# Editing a nanobody against a TfoX N-terminal domain protein

The starting design is a nanobody that rests its three CDR loops and part of its framework against an Actinomycetes TfoX N-terminal domain-containing protein.

Target sequence: MVTEDERRVADASRERLAGLAGPFLSRPGVTWGRMFSTEGLGVRGKIFAVVTHVGDLMAKVPEARADELVADGKVTRMIMRGREMREWVVSPADADDAAWIALLDESYAYLDAITPGG

Starting binder: QVQLVESGGGLVQAGGSLRLSCAASGRIFSILNMGWYRQAPGKQRELVAAIYKDGATDYGDFVKGRFTISRGNAKNTVYLQMNSLSVEDTAVYYCAAFIIEPPEGGGDDPDFSFYWGQGTQVTVSS

Predicted starting complex, target first:
């Protein structure tokens, strides 16, 4: 069961992401999506960043960049099926706005570059 | 490429119970969250229950301990045990999931997508 504290943090994180999303949503092909406690941004149908049910920010960046961010202590790698993802990182809910904006910019740029323009 | 199939809906007397199931099939690497929304005629769709990959659960306020979401032994299946049903629970119940799909191109990590089932009717008679 999600605790009241976890719900409060997750709600705050979702509102926070919504407050930061404006500059991204004005870019061509950028969309907002939600399912359960998961909200996020995508470009031309590819999700690049998501707030989780515990309020952390997951984002996709190039593997070399993920390595640098992890080494710098800014993020951790996302774990799926018992293994670390190469390109998905997790920024904690208590990271400041500048850190989240930078990560969002990097993830948008990466996904925009590798996603067909349609 | 992914399909969510609900079952277990139907007609039940007030005070009774139902067990809904939802199975996800197709190109699935992993499931981040899975659960249920419901929508009654003339009302907004609302959260019923969700279960997350880490085992955490979430429930709509109206549930008040009457429903329980769980993962099944069958791969990619969730169940919703619905007890103490009342006429206000009458709605179409939709399975939904945030699913991680295998990458289509070499070198990339999996991608994420949202999926919805077609819905199953639950009707509670007085």
């Amino acid at each position: 069961m999600v605790t009241e504290d976890e719900r409060r943090v997750a709600d705050a994180s979702r509102e926070r992401l919504a407050g930061l999303a404006g500059p991204f949503l004005s870019r061509p092909g950028v969309t907002w999506g939600r399912m359960f406690s998961t909200e996020g941004l995508g470009v031309r149908g590819k999700i690049f960043a998501v707030v989780t049910h515990v309020g952390d920010l997951m984002a996709k960046v190039p593997e070399a960049r993920a390595d640098e961010l992890v080494a710098d202590g800014k993020v951790t790698r996302m774990i799926m099926r018992g293994r670390e993802m190469r390109e998905w990182v997790v920024s904690p809910a208590d990271a400041d706005d500048a850190a989240w904006i930078a990560l969002l910019d990097e993830s948008y740029a990466y996904l925009d570059a590798i996603t067909p323009g349609g | 490429q992914v399909q969510l199939v609900e079952s277990g809906g139907g007609l039940v007397q007030a005070g009774g119970s139902l067990r809904l199931s939802c199975a996800a099939s197709g190109r699935i690497f992993s499931i981040l969250n899975m659960g249920w929304y419901r929508q009654a005629p003339g009302k907004q769709r609302e959260l019923v229950a969700a279960i997350y990959k880490d085992g955490a659960t979430d429930y709509g306020d109206f549930v008040k301990g009457r429903f329980t979401i769980s993962r099944g032994n069958a791969k990619n299946t969730v169940y919703l045990q619905m007890n103490s049903l009342s006429v206000e629970d009458t709605a179409v119940y939709y399975c939904a999931a945030f699913i991680i799909e295998p990458p289509e191109g070499g070198g990339d990590d999996p991608d994420f997508s949202f999926y919805w089932g077609q819905g199953t009717q639950v009707t509670v008679s007085s």

All structures and binding outcomes here are computed predictions, not measurements. Numbering is sequential along each chain, without an antibody scheme.

Binder residues surround target Phe36. CDR1 reaches target Met80 and Arg81, CDR2 meets Val2, Ser37 and His53, and CDR3 spreads across Ile47, Lys60 and Trp88. Each round edits the best design so far, which changes only when a variant ranks better.

## Round 1: Y52F

Binder Tyr52 touches target Val2 and His53 and hydrogen-bonds to Ser37. Does Y52F hurt binding?

No, predicted binding is essentially unchanged. Phe52 loses Ser37 but keeps the other contacts, suggesting that the hydroxyl is dispensable.

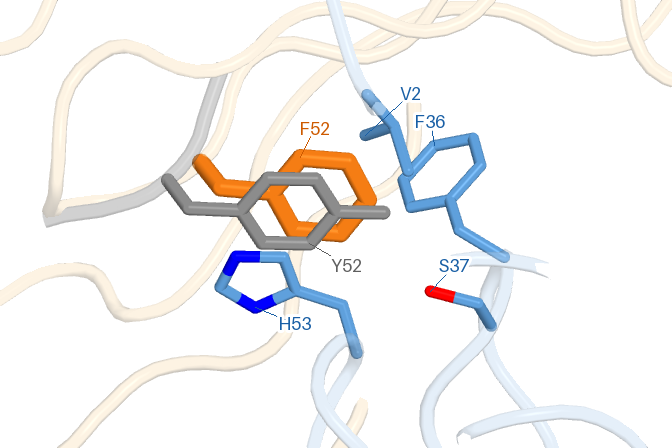
Y52F, with the old side chain gray, the new one orange, and target Val2, Ser37 and His53 blue. Each close-up shows one of several predicted models, with close polar atoms joined by dashes; a bond that most other predictions lack is treated as absent in the text.

## Round 2: F112R

Binder Phe112 lies against target Ile47, Met58, Met78 and Trp88. Is F112R likely to hurt the interaction?

Yes, it is predicted to hurt greatly. No reliable pose emerges, perhaps because a long, charged side chain fits this hydrophobic patch poorly.

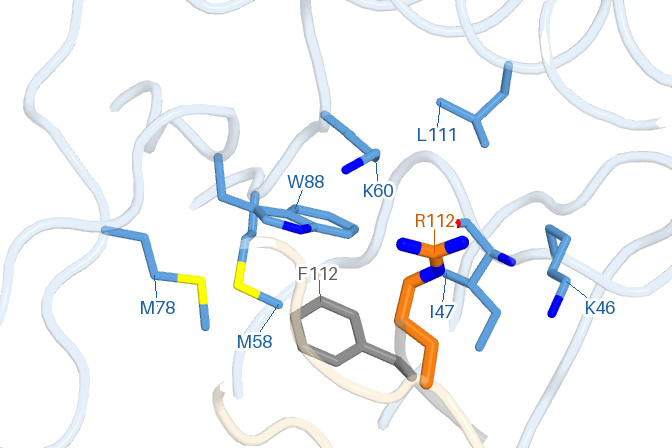
F112R among target Ile47, Met58, Met78 and Trp88.

## Round 3: G35A

Binder Gly35, in CDR1, only grazes target Phe36. What happens with G35A?

Predicted binding gets weaker. The binder cannot be placed with confidence, so the cause is uncertain, but even a methyl group may crowd this spot.

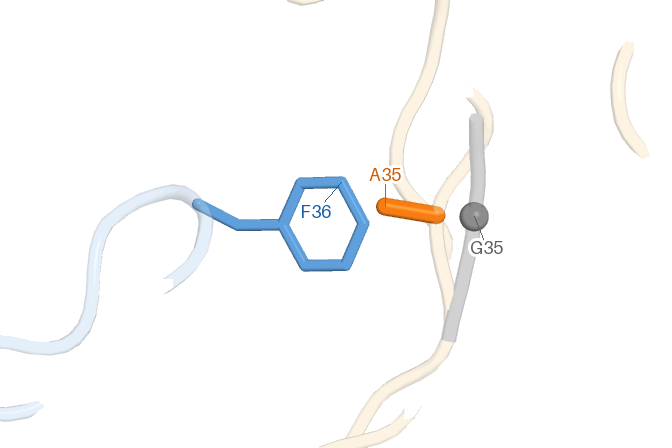
G35A near target Phe36, with the variant laid onto the earlier pose.

## Round 4: F29Y, D109R, D111Q

Binder Phe29 touches target Met80, Arg81 and Met85. In CDR3, Asp109 forms a salt bridge with target Arg86, as Asp111 does with Lys46 and Lys60. What do F29Y, D109R and D111Q do to affinity?

They leave predicted affinity about the same. Tyr29 loses target Arg81, Arg109 merely brushes Lys60 and Ile114, and Gln111 rests on Lys46. The lost salt bridges appear nonessential.

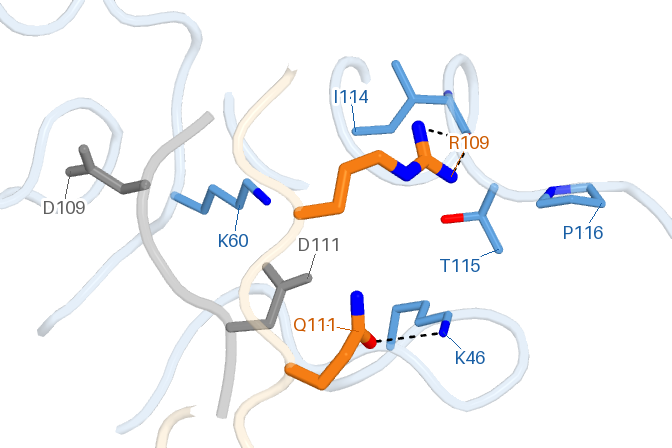
D109R and D111Q near target Lys46, Lys60 and Ile114, with the old binder laid onto the new pose.

## Round 5: F98L

Binder Phe98, in CDR3, contacts target Thr38, Ile47 and Val50. Does the F98L variant gain or lose affinity?

It gains predicted affinity, and the edit is kept. Leu98 meets target Met35 and Thr38, while binder Asp109 adds a hydrogen bond to the target's Trp88 backbone. A smaller hydrophobic side chain may let the loop settle better.

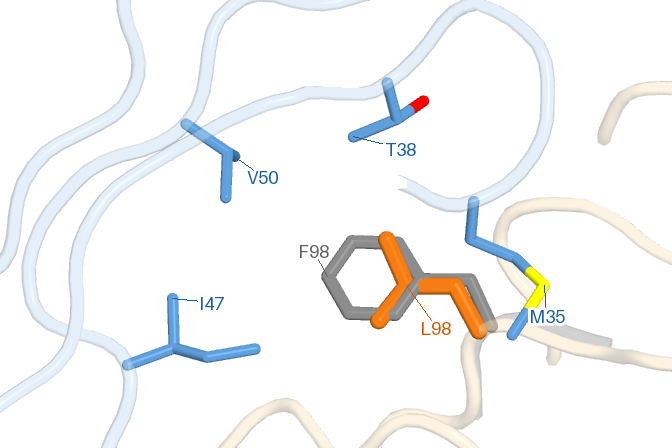
F98L beside target Met35, Thr38, Ile47 and Val50.

## Round 6: F112A

Binder Phe112 now touches target Ile47, Val50, Met58, Met78 and Trp88. Is the F112A variant worse than the best design so far?

No, its predicted binding is far better, and the edit is kept. Ala112 retains target Ile47 and Trp88 and makes a backbone-to-backbone hydrogen bond with Ile47. Binder Glu101 gains a salt bridge to target Lys46. Bulk here, whether phenylalanine or arginine, may hold the backbones apart.

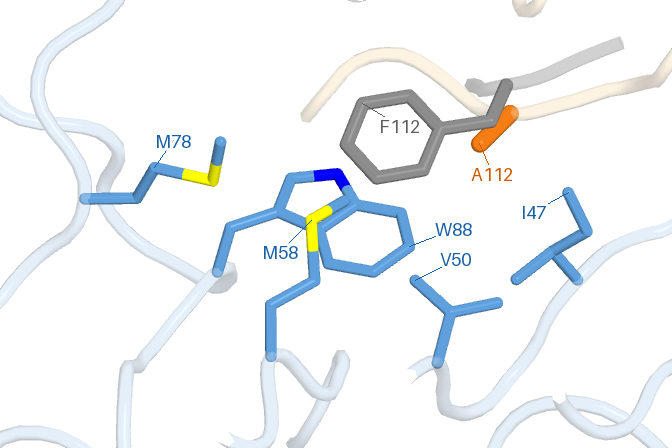
F112A among target Ile47, Met58, Met78 and Trp88.

## Round 7: Y52S, A97T, D111W

Binder Tyr52 contacts target Val2, Phe36, Ser37 and His53, Ala97 skims Met35, and Asp111 pairs with Lys60. Do Y52S, A97T and D111W hurt binding?

Yes, predicted binding suffers greatly. The pose shifts: Ser52 keeps only target Phe36, Thr97 still skims Met35, and Trp111 lies on Lys46, Lys60, Leu111 and Ile114. Losing the tyrosine ring may matter, but no edit is isolated.

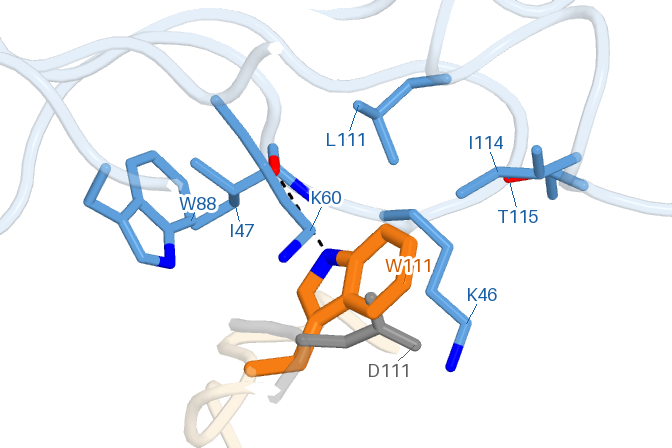
D111W near target Lys46, Lys60, Leu111 and Ile114.

## Round 8: I100F, D109Q, P110W

In CDR3, Ile100 touches target Met80, Asp109 pairs with Arg86, and Pro110 rests on Met85. Are I100F, D109Q and P110W likely to hurt the interaction?

No, it is expected to stay about the same. Phe100 adds target Met58, Met78, Met85 and Trp88, Gln109 hydrogen-bonds to Glu87 but loses Arg86, and Trp110 preserves proline's contacts. Gains and losses may cancel.

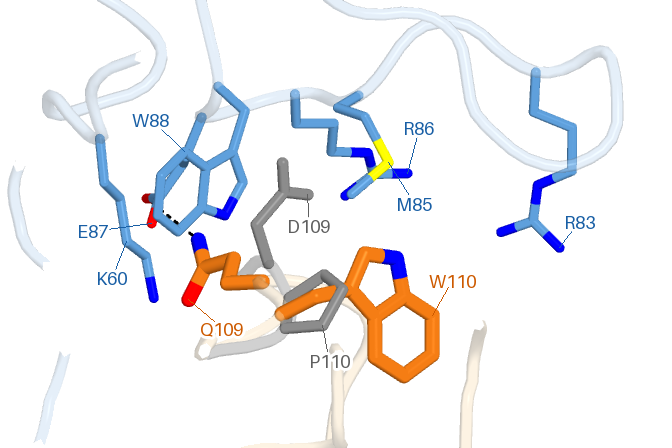
D109Q and P110W near target Met85, Arg86, Glu87 and Trp88.

## Round 9: F114I

Binder Phe114, in CDR3, covers target Gly33, Arg34, Met35 and Ile47. What happens with F114I?

Modelled binding weakens. Ile114 loses target Arg34 while keeping the rest. A flat ring probably covers this strand better than a branched side chain.

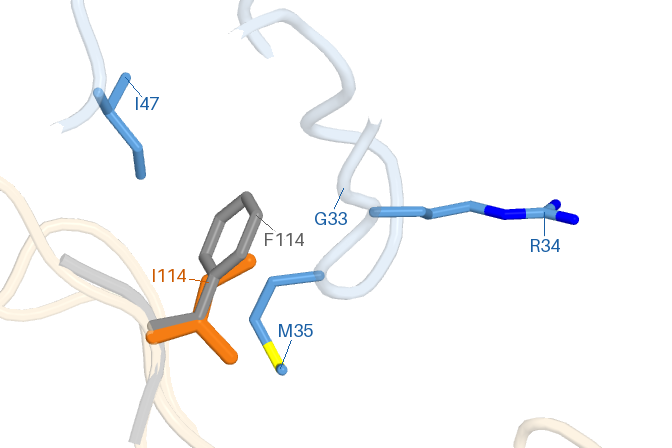
F114I against target Gly33, Arg34, Met35 and Ile47.

## Round 10: D109K

Binder Asp109 lies along target Met85 through Trp88, pairing with Arg86. What does the charge reversal D109K do to affinity?

It leaves computed affinity roughly unchanged. Lys109 pairs with target Glu87 instead, and binder Asp108 with target Arg83. This target loop carries both charges, which may explain its tolerance.

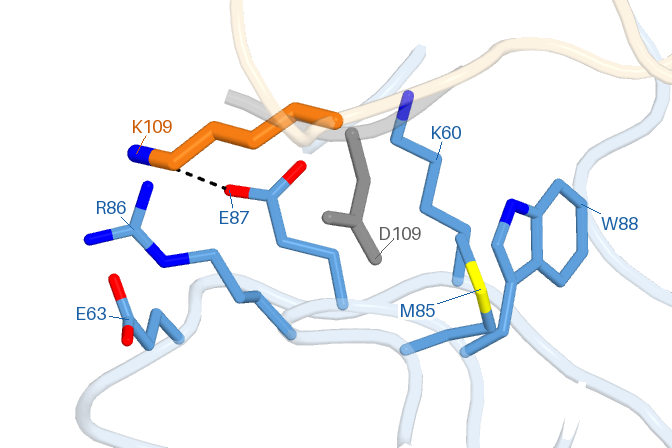
D109K near target Lys60, Arg86 and Glu87.

## Round 11: D109E

Binder Asp109 also hydrogen-bonds to the backbone of target Arg86 and Glu87. Does the D109E variant gain or lose affinity?

Neither: predicted affinity is conserved. The longer Glu109 keeps the salt bridge but drops those hydrogen bonds, so they seem to contribute little.

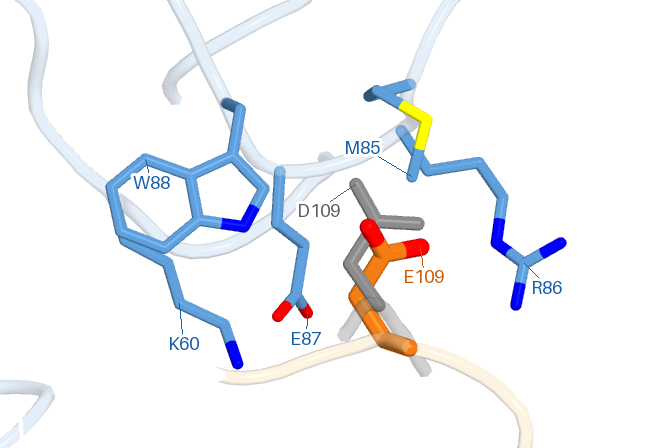
D109E near target Met85, Arg86 and Glu87.

## Round 12: A56Q

Binder Ala56, in CDR2, touches target Val2. Is the A56Q variant worse than the best design so far?

No, its predicted binding is equivalent. Gln56 touches the same residue, and its amide apparently finds no partner.

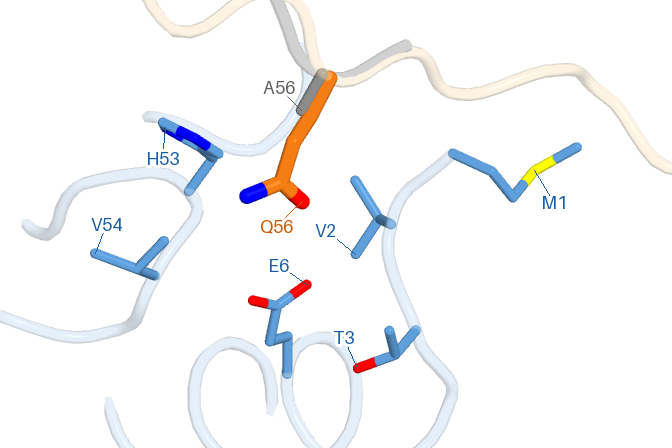
A56Q near target Met1, Val2 and His53.

## Round 13: N33W

Binder Asn33, in CDR1, touches target Phe36 and hydrogen-bonds to Thr38 and the Met35 backbone. Does N33W hurt binding?

No, modelled binding is essentially unchanged. Trp33 contacts all three plus target Val50, keeping only the Thr38 hydrogen bond. Losses elsewhere, such as binder Leu98 leaving target Thr38, may offset the added packing.

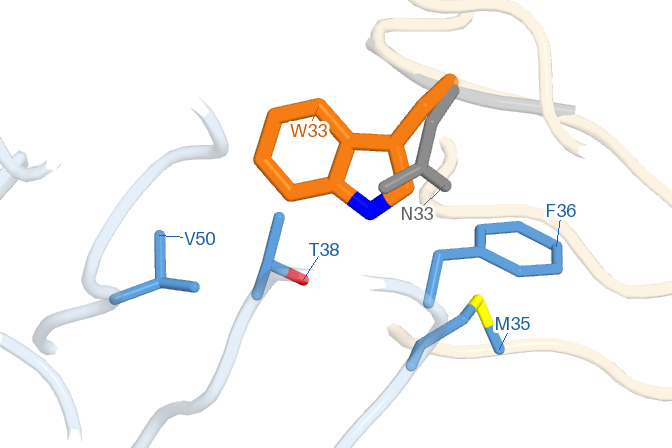
N33W beside target Met35, Phe36, Thr38 and Val50.

## Round 14: A56I

Binder Ala56 has target Val2 as its sole partner. Is A56I likely to hurt the interaction?

No, it is predicted to stay about the same. Ile56 touches target Val2 while binder Tyr52 loses it, so one contact may simply replace another.

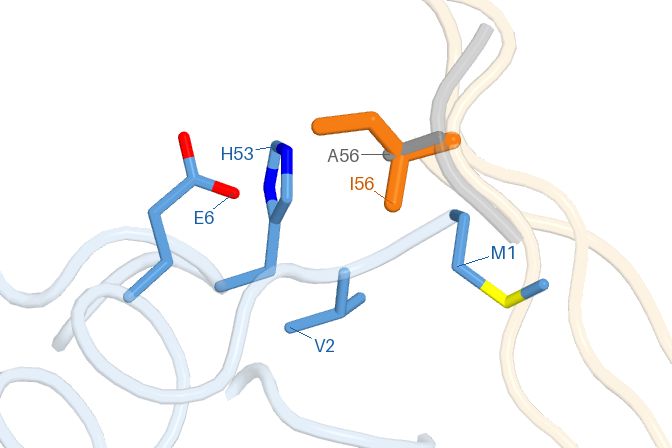
A56I near target Met1, Val2 and His53.

## Round 15: Y52T, T57W, L98N

Binder Tyr52 sits among target Val2, Phe36, Ser37 and His53, Thr57 shares a backbone hydrogen bond with Val2, and Leu98 touches Thr38. What happens with Y52T, T57W and L98N?

Predicted binding gets much weaker. Thr52 and Trp57 make no lasting contact, while Asn98 touches target Met35 and hydrogen-bonds to Thr38. CDR2 seems to lose its hold, though no single edit can be blamed.

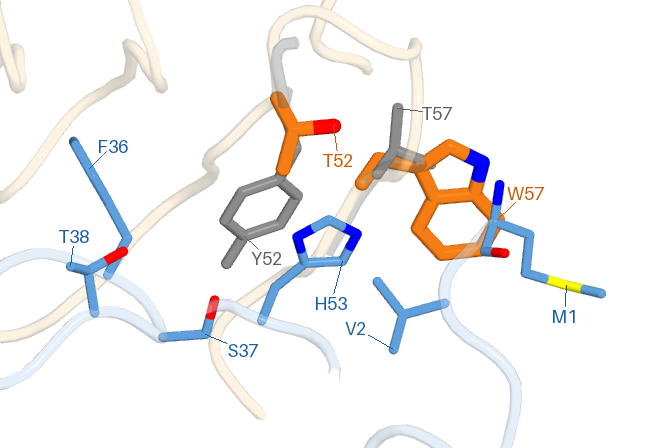
Y52T and T57W with target Val2, Phe36, Ser37 and His53.

## Round 16: G55D

Binder Gly55, in CDR2, has no consistent target contact. What does G55D do to affinity?

It leaves predicted affinity about where it was. Asp55 finds no partner either, probably because it lies outside the interface.

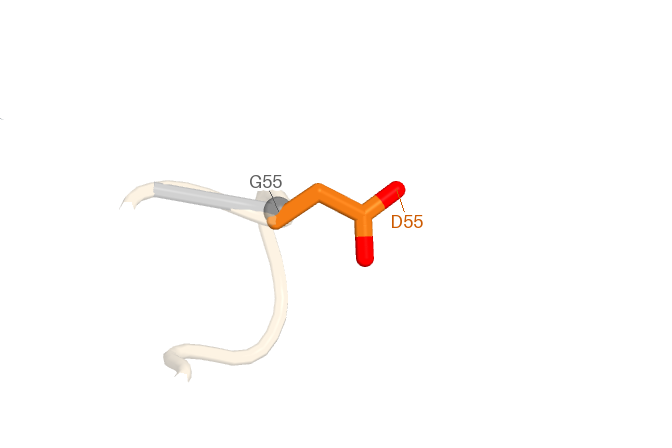
G55D, with no target residue close enough to draw.

## Round 17: N33L, T57D, D58S

Binder Asn33 hydrogen-bonds to target Met35 and Thr38, Thr57 bonds to Val2, and Asp58 pairs with Arg7. Does the N33L, T57D and D58S variant gain or lose affinity?

Neither: computed affinity is conserved. Leu33 lies against target Met35, Phe36 and Thr38, Asp57 keeps the backbone bond, and Ser58 loses the salt bridge. Packing may compensate for lost polar contacts.

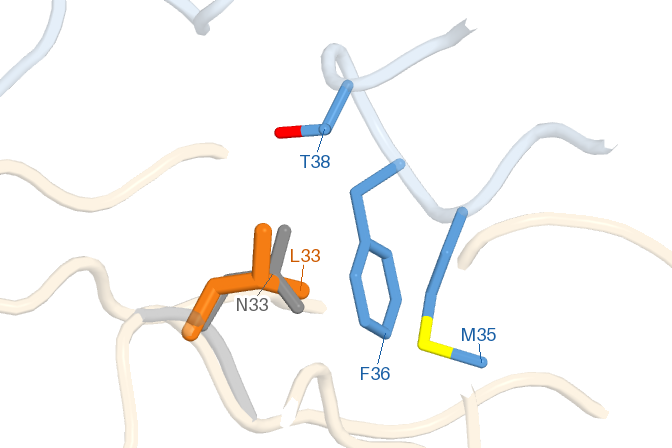
N33L beside target Met35, Phe36 and Thr38.

## Round 18: K53Y, I100L, D108R

Binder Lys53, in CDR2, grazes target Met80. In CDR3, Ile100 rests on that methionine, and Asp108 sits near the like charges of target Glu63 and Glu87. Is the K53Y, I100L and D108R variant worse than the best design so far?

No, its predicted binding is better, and all three edits are kept. Tyr53 contacts target His53, Met78 and Met80, Leu100 meets Met80 and Trp88, and Arg108 reaches Ile114. Broader packing and reduced repulsion could both contribute, but their shares are unknown.

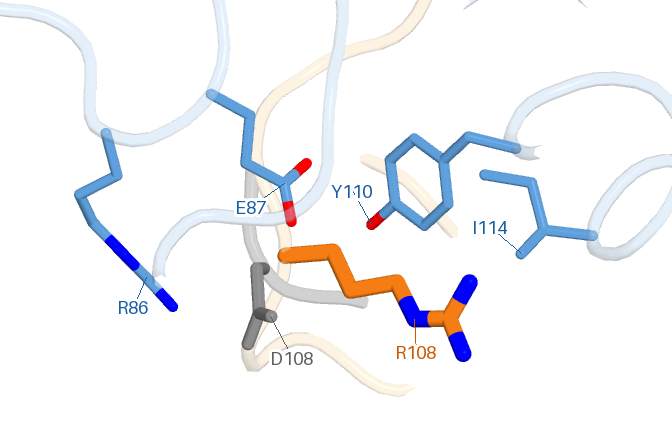
D108R near target Arg86, Glu87, Tyr110 and Ile114.

## What this target wants

The best design overall carries K53Y, F98L, I100L, D108R and F112A, and is predicted to bind far better than the start.

Final binder: QVQLVESGGGLVQAGGSLRLSCAASGRIFSILNMGWYRQAPGKQRELVAAIYYDGATDYGDFVKGRFTISRGNAKNTVYLQMNSLSVEDTAVYYCAALILEPPEGGGRDPDASFYWGQGTQVTVSS

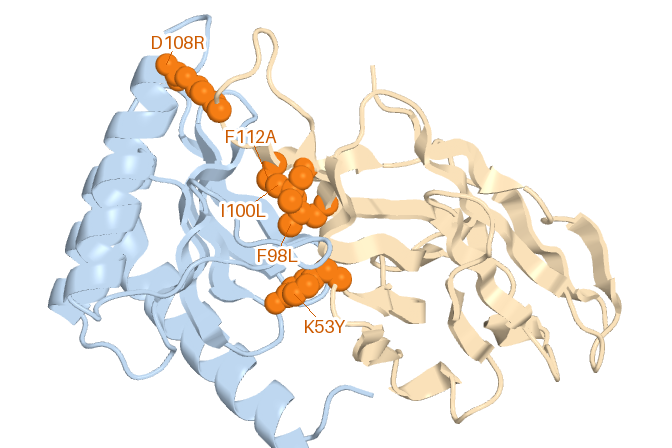
The final complex, with the target pale blue, the binder pale orange and changed side chains as orange spheres.

The predictions favor a close fit over bulk in CDR3: alanine at binder position 112, where the backbone meets target Ile47, leucine at 98, and an aromatic ring at 114. Around target Phe36, the modelled interface rests on binder Tyr37, Leu47, Ala50 and Ala96, with glycine preferred at 35. An aromatic ring at binder position 52 appears useful, although it is only ever removed alongside other edits. Binder Tyr53, Leu100 and Arg108 are favored as a set, while positions 33, 55, 56 and 109 tolerate the replacements tried.

The predictions argue against arginine at binder position 112, alanine at 35, isoleucine at 114, and combinations that shrink Tyr52 to a small polar residue.